# Tuning an antibody against a bacterial cupin

The target is a bacterial cupin type-2 domain-containing protein: MDITLAGARPTRRAPKEHFTGTVLQDPINMAPAPARLNVSRVSFEPGARTNWHHHPLGQTLYVISGVGRVQTKGGPVQEIRPGDTVWIPPNEVHWHGASPGNSMCHIAMQEALDGVFSTWLDPVSDADYNAPLG

The starting design is an antibody Fv, a pair of heavy and light variable domains: VH: QVQLVQSGAEVKKPGASVKVSCKASGYTFTDYYMHWVRQAPGQGLEWIGYIDPWFNAAYYNQKFKNRVTMTRDTSTSTAYMELSRLRSEDTAVYYCARQQQGITVSAGYKVIWGQGTTLTVSS VL: DIQMTQSPSSLSASVGDRVTITCKASQSLDLLEVKGLNWYQQKPGKAPKLLIYAASKLQSGVPSRFSGSGSGTDFTLTISPVQAEDFATYYCQQALRYPLTFGAGTKLELK

In silico complex, binder last:
Amino acid sequence: MDITLAGARPTRRAPKEHFTGTVLQDPINMAPAPARLNVSRVSFEPGARTNWHHHPLGQTLYVISGVGRVQTKGGPVQEIRPGDTVWIPPNEVHWHGASPGNSMCHIAMQEALDGVFSTWLDPVSDADYNAPLG
Amino acid sequence: QVQLVQSGAEVKKPGASVKVSCKASGYTFTDYYMHWVRQAPGQGLEWIGYIDPWFNAAYYNQKFKNRVTMTRDTSTSTAYMELSRLRSEDTAVYYCARQQQGITVSAGYKVIWGQGTTLTVSS
Amino acid sequence: DIQMTQSPSSLSASVGDRVTITCKASQSLDLLEVKGLNWYQQKPGKAPKLLIYAASKLQSGVPSRFSGSGSGTDFTLTISPVQAEDFATYYCQQALRYPLTFGAGTKLELK
């Protein structure tokens, strides 16, 4: 059993190739083989968000703080708040991020399929991001 | 400028091990995966695996399972690939290559290759 | 594993020619709106150089005489017109699933 102390985990700035705006990532756990679980904490400044993307085995988000937004491609933008759990099914194209006026922090959990956690697509346009809430 | 500089050529006997280094500069080392690829003389390219230097976690091609170990040192921005129980068919040029985490098939593709490290395995 | 089959294994061309290299995957490389196929150029003693990603997208700094097309299992790299510096070996690579796999290469030689 290993306990990783808070502060022993280096924060990284999320790559601009996959995110719009300022996003910080903290490593929570990468389970060793044969397990495939990856867990991170992701903090978004207001207006910041992921690109469109999908996961081969789906993704679970758990909102810790702030006010977030999520959207499945072709669906409405939906607001998420602390305590909400978001399940994104395998291969569903989506994005998530903070609201325009508030930051957001969530835990993200996904499993690898043969070493692949995510497939990253184009940035989310301002028009899509600012679409009316559903 | 983004640069990957690999360690020098190696000559080894069968049964030995080799550890190739790949020193990164010009970018934040932990932001990208480091892949390893080899090319036998006169042959095509063969993927060995990747390491995520941020999580310090690797995924290997099953062909090399139990013979390959990928590590890194974030204080020196250096990735390492160790191959054990060497055989003559492991003779190849070994490349490190930086790529974005995950699968990236849209805008923003940023692959960078090292110069290669020649390994010769002969008795 | 996804097998990649390139043809031809070699071909000869003159400067100014139009050449076409094909690549077939053992499984579709289309996943939703993604086409997981790259093209690399390699000269002797050098690391591979990315030319085309996502089947048809030109990498930054690559001349527009290189173009890629295709979907599903069938992909094509076209060089038109061929220049003196284009004599090299070309590899397709699927970038959709691990292990990443490459075609055996197509050697483009001066006629």
């Amino acid at each position: 059993m290993d306990i990783t102390l808070a502060g022993a985990r280096p924060t990284r700035r999320a790559p601009k190739e996959h995110f719009t705006g300022t996003v910080l990532q903290d490593p929570i756990n990468m389970a060793p083989a044969p397990a495939r679980l990856n867990v991170s904490r992701v903090s978004f400044e207001p207006g910041a968000r992921t690109n469109w993307h999908h996961h081969p085995l789906g993704q679970t988000l758990y909102v810790i703080s702030g006010v977030g937004r999520v959207q499945t491609k072709g669906g409405p933008v939906q607001e998420i708040r602390p305590g909400d759990t978001v399940w994104i099914p395998p291969n569903e194209v989506h994005w998530h991020g903070a609201s325009p006026g508030n930051s957001m922090c969530h835990i993200a959990m996904q499993e690898a399929l043969d070493g692949v956690f995510s497939t990253w697509l184009d940035p989310v346009s301002d028009a899509d991001y600012n679409a009316p809430l559903g | 400028q983004v640069q990957l500089v690999q360690s020098g050529a190696e000559v080894k006997k069968p049964g030995a091990s080799v550890k190739v280094s790949c020193k990164a500069s010009g970018y934040t080392f932990t932001d990208y995966y480091m892949h390893w690829v080899r090319q036998a003389p006169g042959q095509g390219l063969e993927w060995i695996g990747y390491i995520d230097p941020w999580f310090n976690a690797a995924y290997y091609n099953q062909k090399f399972k139990n013979r390959v170990t990928m590590t890194r040192d974030t204080s020196t921005s250096t990735a390492y690939m160790e191959l054990s129980r060497l055989r003559s068919e492991d003779t190849a040029v070994y490349y490190c290559a930086r790529q974005q985490q995950g699968i990236t098939v849209s805008a923003g593709y940023k692959v960078i290759w090292g110069q290669g490290t020649t390994l010769t395995v002969s008795s | 594993d996804i097998q990649m089959t390139q043809s031809p294994s070699s071909l000869s061309a003159s400067v100014g020619d139009r050449v076409t290299i094909t690549c077939k995957a053992s499984q579709s490389l289309d996943l939703l709106e993604v086409k997981g196929l790259n093209w690399y150029q390699q000269k002797p003693g050098k690391a591979p150089k990315l030319l085309i990603y996502a089947a048809s997208k030109l990498q930054s700094g690559v001349p527009s005489r290189f173009s890629g097309s295709g979907s599903g299992t069938d992909f094509t790299l076209t060089i038109s017109p061929v220049q003196a510096e284009d004599f090299a070996t070309y590899y397709c690579q699927q970038a959709l699933r691990y292990p990443l796999t490459f075609g055996a290469g197509t050697k483009l030689e001066l006629k």

Every structure and outcome here is a computational estimate, not a measurement. Numbering runs sequentially along each chain, without an antibody numbering scheme. Antibody residues are marked heavy or light, and the rest belong to the target.

At the start, heavy CDR3 lies along a stretch of the target, where heavy Ile103 makes backbone hydrogen bonds with Ser118 and Trp120. In heavy CDR2, heavy Trp54 and heavy Phe55 cover a patch around Pro27. Heavy Tyr32 and heavy Lys110 engage Glu17, light Tyr98 rests against Gly115 and Val116, and light Glu33 pairs with Lys73. Each trial alters the working design, meaning the best so far, and is compared with it.

## Trial 1: heavy glycine 102 to glutamate and isoleucine 103 to threonine

Heavy glycine 102 changes to glutamate and heavy isoleucine 103 to threonine, and the predicted grip loosens sharply. The glutamate gains contacts with Phe117, Ser118 and Trp120, but the threonine loses isoleucine's packing against Val116 and Thr119 and its backbone bond to Ser118. Contacts with Arg12 and His18 also go. Lost hydrophobic packing is a plausible cause, though either change could be responsible.

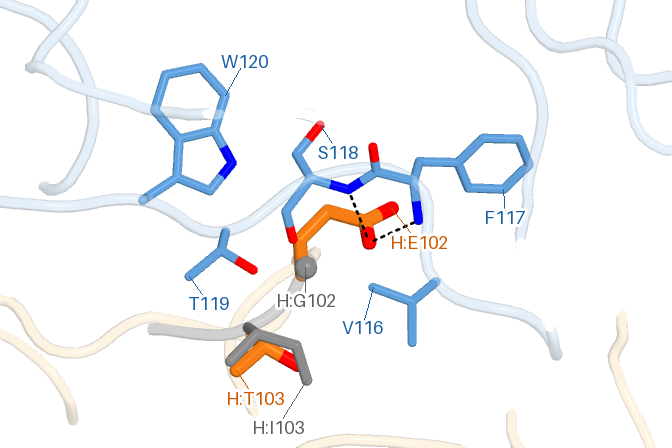
Heavy glycine 102 to glutamate and isoleucine 103 to threonine beside Val116 through Trp120, with old side chains gray, new ones orange and target residues blue. Here and below, any dashes link polar atoms that lie close in one sampled model; some don't hold up in repeat predictions, and the text doesn't count them.

## Trial 2: heavy threonine 104 to serine

Following the change of heavy threonine 104 to serine, the complex is predicted to be more stable. This CDR3 residue keeps its hydrogen bond to His18 and now packs against it too. Shedding a methyl group while keeping the hydroxyl may allow a closer fit. The serine joins the working design.

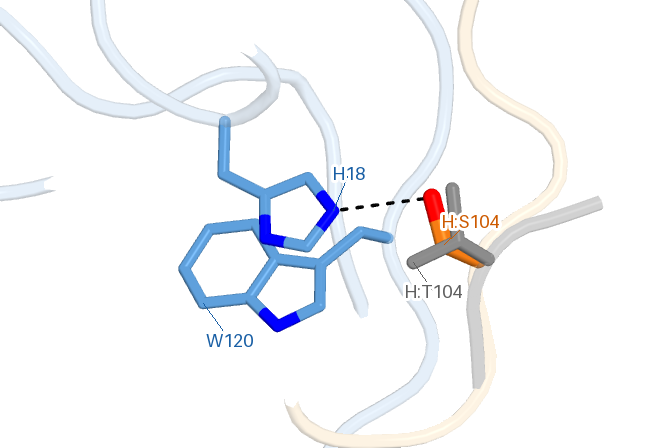
Heavy threonine 104 to serine, with target His18 and Trp120.

## Trial 3: heavy aspartate 52 to threonine and light tyrosine 98 to proline

With heavy aspartate 52 changed to threonine and light tyrosine 98 to proline, the predicted binding outlook is strongly negative. In the working design, the aspartate only grazes Arg12 and Met30, while the tyrosine lies against Gly115 and Val116. The variant cannot be placed reliably on the target, so there are no new contacts to explain the result.

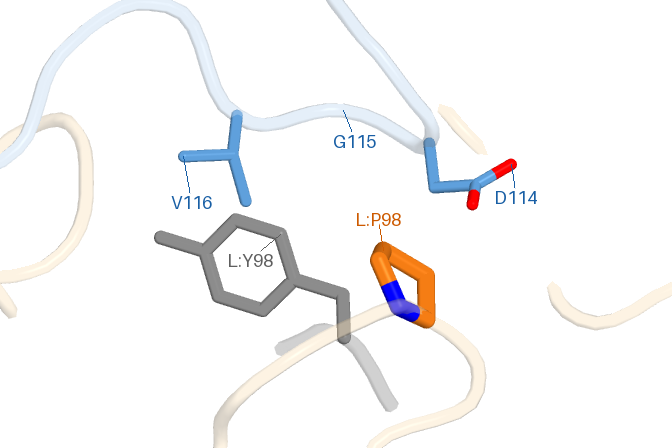
Light tyrosine 98 to proline, with target Asp114, Gly115 and Val116.

## Trial 4: light tyrosine 98 to lysine

When light tyrosine 98 changes to lysine, the computed affinity comes out far behind the working design's. The lysine, in light CDR3, touches Asp114 and Gly115 and makes a backbone bond with Asp114. However, both it and heavy Ile103 lose touch with Val116. A broad ring probably covers this target loop better than a flexible, charged chain.

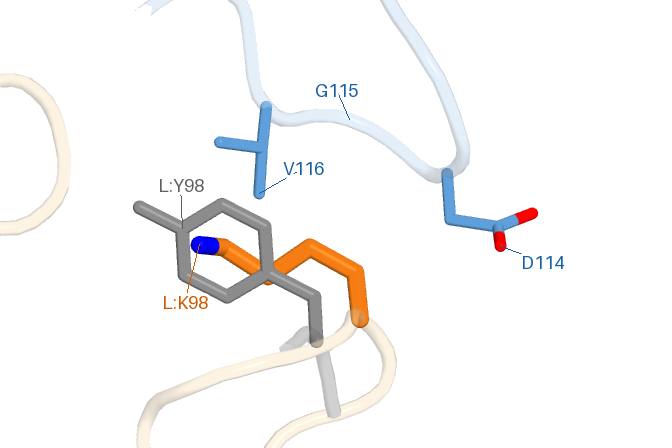
Light tyrosine 98 to lysine, with target Asp114, Gly115 and Val116.

## Trial 5: heavy phenylalanine 55 to glutamine and light tyrosine 98 to valine

The modeled complex suggests that changing heavy phenylalanine 55 to glutamine and light tyrosine 98 to valine greatly loosens binding. The glutamine keeps Met30 and hydrogen bonds to Asn38, but gives up the ring's contacts with Pro27 and Asn29. The valine, like lysine before it, trades Val116 for Asp114. Both sites lose aromatic surface, and their shares of the cost cannot be separated.

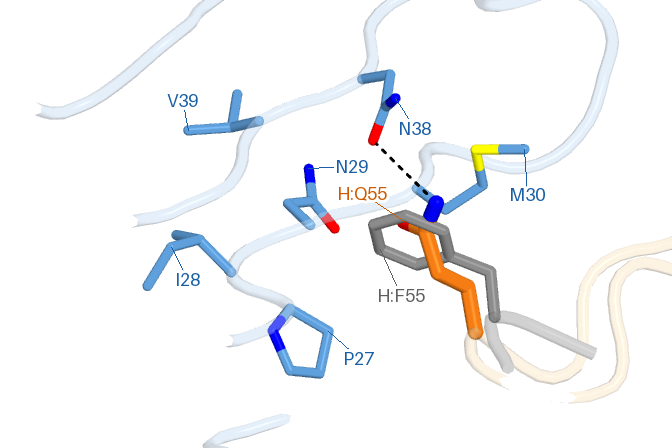
Heavy phenylalanine 55 to glutamine, with target Pro27 through Met30, Asn38 and Val39.

## Trial 6: heavy isoleucine 103 to histidine

In the prediction, changing heavy isoleucine 103 to histidine appears to compromise binding. The backbone bond to Trp120 survives, but the one to Ser118 goes, along with the packing against Val116 and Thr119. Heavy Ser104 also loses His18. Histidine and threonine forfeit the same contacts, suggesting that a nonpolar side chain helps seat this loop.

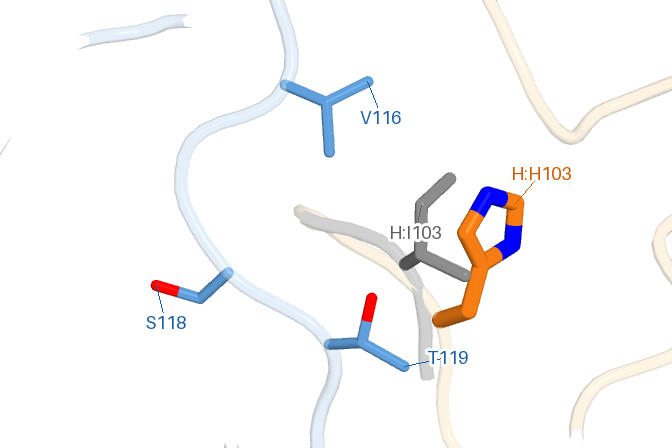
Heavy isoleucine 103 to histidine, with target Val116, Ser118 and Thr119.

## Trial 7: heavy phenylalanine 55 to tryptophan

Heavy phenylalanine 55 changes to tryptophan, and the predicted grip tightens. The new ring meets the same partners: Pro27, Asn29, Met30 and Asn38. Its larger face may cover these strand residues more fully. Elsewhere, heavy Asp31 gains contact with Pro15, while heavy Trp54 loses a hydrogen bond to Pro10 and heavy Gln100 eases off His18. The tryptophan is carried forward.

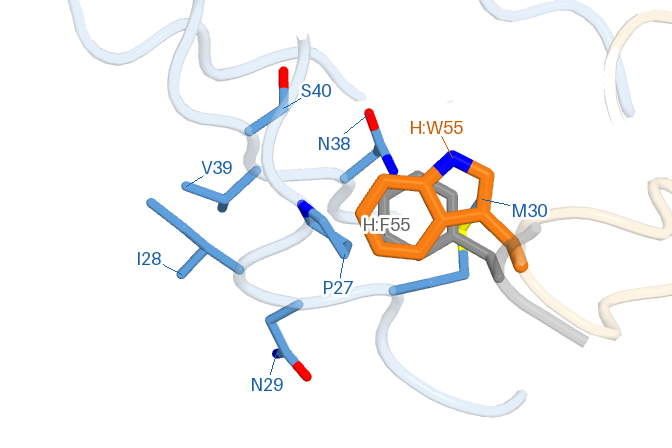
Heavy phenylalanine 55 to tryptophan, with target Pro27 through Met30 and Asn38 through Ser40.

## Trial 8: heavy tyrosine 32 to threonine and tyrosine 33 to alanine

After heavy tyrosine 32 changes to threonine and heavy tyrosine 33 to alanine, the modeled complex is much less stable. The first of these CDR1 tyrosines hydrogen bonds to Glu17, and the second just brushes Phe117. Neither replacement holds a lasting contact, and heavy Ala57 loses Met30. Threonine is probably too short to reach Glu17, and removing both rings may also unsettle the loop.

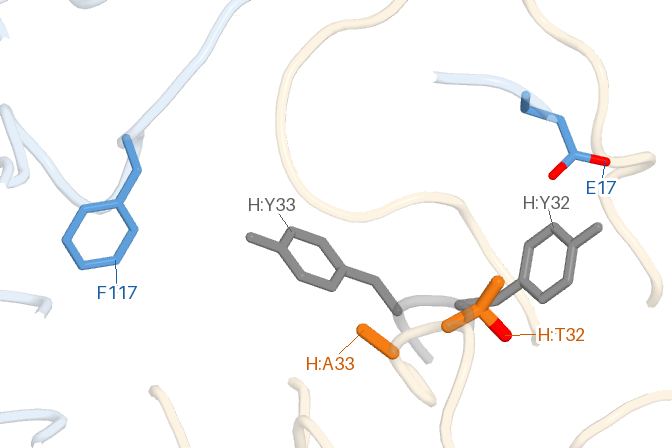
Heavy tyrosine 32 to threonine and tyrosine 33 to alanine, with target Glu17 and Phe117.

## Trial 9: heavy glycine 102 to alanine

For heavy glycine 102 to alanine, the computed binding outlook is negative. Either residue only skims Ser118, but neighboring heavy Ile103 now loses its Val116 contact and its backbone bond to Ser118. Glycine may allow a backbone shape or close approach that both alanine and glutamate hinder.

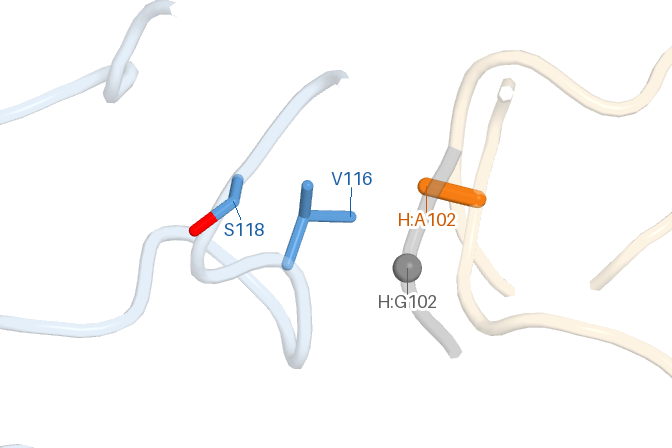
Heavy glycine 102 to alanine, with target Val116 and Ser118.

## Trial 10: heavy tyrosine 33 to threonine and light lysine 57 to aspartate

With heavy tyrosine 33 changed to threonine and light lysine 57 to aspartate, predicted affinity falls behind the working design's. Their faint contacts, with Phe117 and Asp122 respectively, disappear. Heavy Trp55 gains Ser40, and heavy Asp31 loses Pro15. These shifts explain little, though an aspartate near Asp122 could be repelled, and the tyrosine may support its own loop.

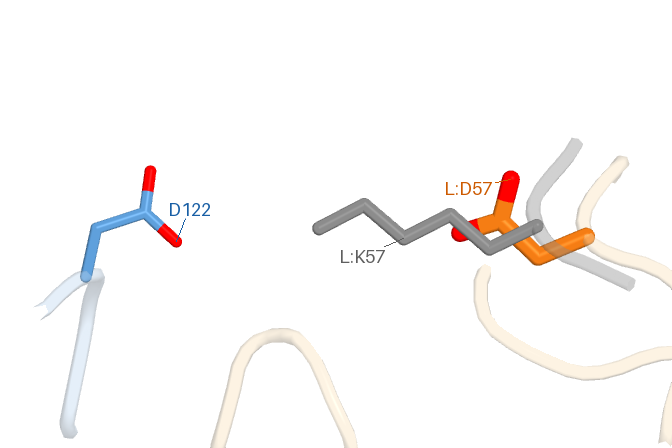
Light lysine 57 to aspartate, with target Asp122.

## Trial 11: heavy tyrosine 50 to aspartate and light lysine 57 to asparagine

Modeling suggests that changing heavy tyrosine 50 to aspartate and light lysine 57 to asparagine loosens binding substantially. The tyrosine's hydrogen bond to the Gly115 backbone is lost, and neither new residue stays in touch with the target. Since the lysine hardly engages Asp122, the missing CDR2 tyrosine seems the likelier cause, though it is not tested alone.

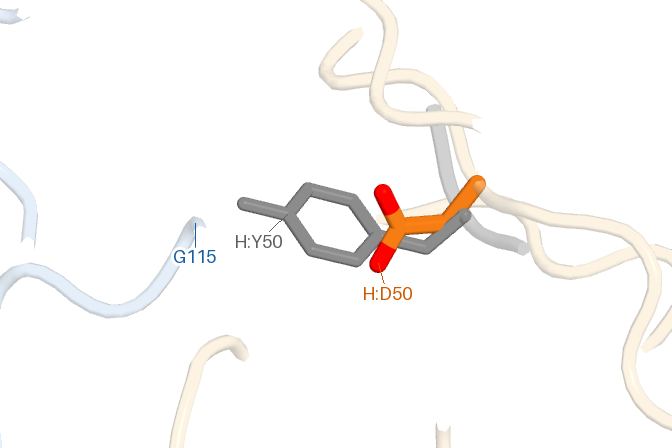
Heavy tyrosine 50 to aspartate, with target Gly115.

## Trial 12: heavy tyrosine 59 to threonine

As computed, changing heavy tyrosine 59 to threonine appears to weaken binding. This CDR2 ring leans on Asp114 and Gly115, which the shorter threonine seems unable to reach. Heavy Asp52 gains a salt bridge to Arg12 and heavy Trp54 regains its bond to Pro10, apparently without making up the difference.

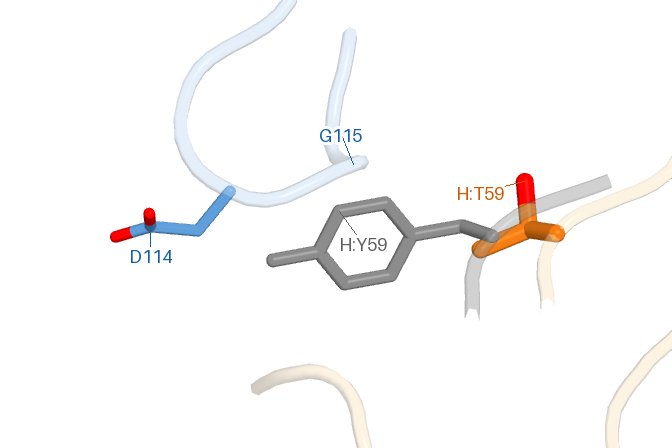
Heavy tyrosine 59 to threonine, with target Asp114 and Gly115.

## Trial 13: heavy glutamine 100 to proline and glycine 108 to tyrosine

Heavy glutamine 100 changes to proline and heavy glycine 108 to tyrosine, and the predicted grip tightens. Their own contacts do not explain it, as the proline only grazes His18 and the tyrosine has no consistent target partner.

Around them, heavy Ser106 gains a hydrogen bond to the Leu121 backbone, heavy Ala107 meets Glu17, and light Leu31 reaches Thr119. Meanwhile, heavy Val105 loses Trp120 and Leu121, and light Leu32 loses His54. The pair may reshape or stiffen heavy CDR3. Both changes are kept, and neither can be credited alone.

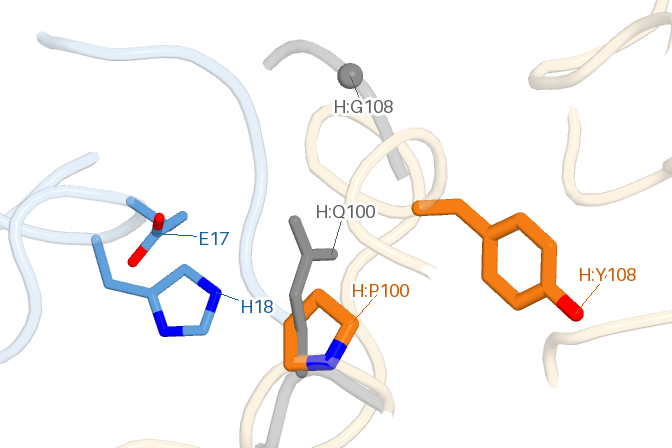
Heavy glutamine 100 to proline and glycine 108 to tyrosine, with target Glu17 and His18.

## Trial 14: heavy tryptophan 55 to phenylalanine and light glutamate 33 to glycine

After heavy tryptophan 55 changes to phenylalanine and light glutamate 33 to glycine, the complex is predicted to be less stable. The smaller ring loses Asn29, and the glycine removes light CDR1's salt bridge to Lys73. Nearby, light Leu31 lets go of Thr119 and Leu121, while light Leu32 gains His54 and Asn91. Trial 7 suggests that the smaller ring bears some of the cost, and the lost charge pair may add to it.

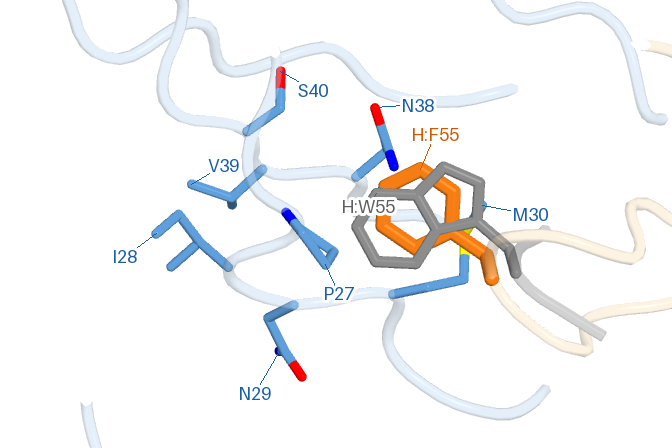
Heavy tryptophan 55 to phenylalanine, with target Pro27 through Met30 and Asn38 through Ser40.

## The final design

The best design overall comes from trial 13: VH: QVQLVQSGAEVKKPGASVKVSCKASGYTFTDYYMHWVRQAPGQGLEWIGYIDPWWNAAYYNQKFKNRVTMTRDTSTSTAYMELSRLRSEDTAVYYCARQPQGISVSAYYKVIWGQGTTLTVSS VL: DIQMTQSPSSLSASVGDRVTITCKASQSLDLLEVKGLNWYQQKPGKAPKLLIYAASKLQSGVPSRFSGSGSGTDFTLTISPVQAEDFATYYCQQALRYPLTFGAGTKLELK

It carries four heavy chain changes: phenylalanine 55 to tryptophan, glutamine 100 to proline, threonine 104 to serine and glycine 108 to tyrosine. It is predicted to bind far better than the start, with a confidently modeled interface.

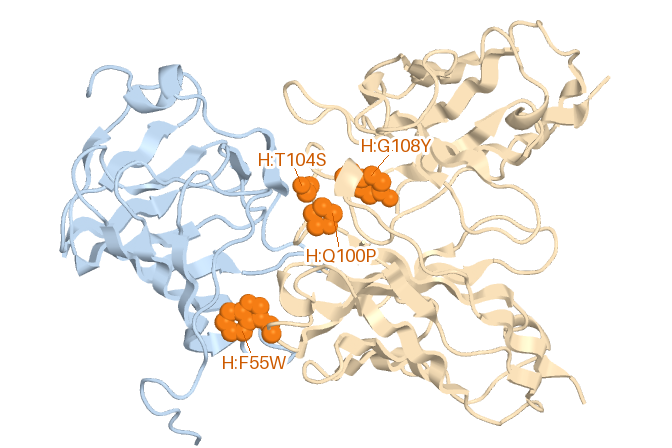
The final complex, with the target pale blue, the antibody pale orange and side chains that differ from the start as orange spheres.

## What this target wants

The predictions favor aromatic cover in two places. The target strands bearing Pro27, Met30 and Asn38 prefer tryptophan to phenylalanine at heavy 55. The target loop from Asp114 to Val116 favors tyrosines at light 98 and heavy 59, and probably at heavy 50.

In heavy CDR3, they favor glycine at 102, nonpolar isoleucine at 103 with its backbone bonds to Ser118 and Trp120, and serine's small hydroxyl side chain at 104 beside His18. Heavy Pro100 and heavy Tyr108 are favored as a pair. Polar partners also look worth keeping: heavy Tyr32 for Glu17 and light Glu33 for Lys73, though both are tested only alongside other changes.

The predictions argue against swapping interface rings for short or charged side chains, making heavy 103 polar, or adding bulk at heavy 102, even when the change brings a new hydrogen bond.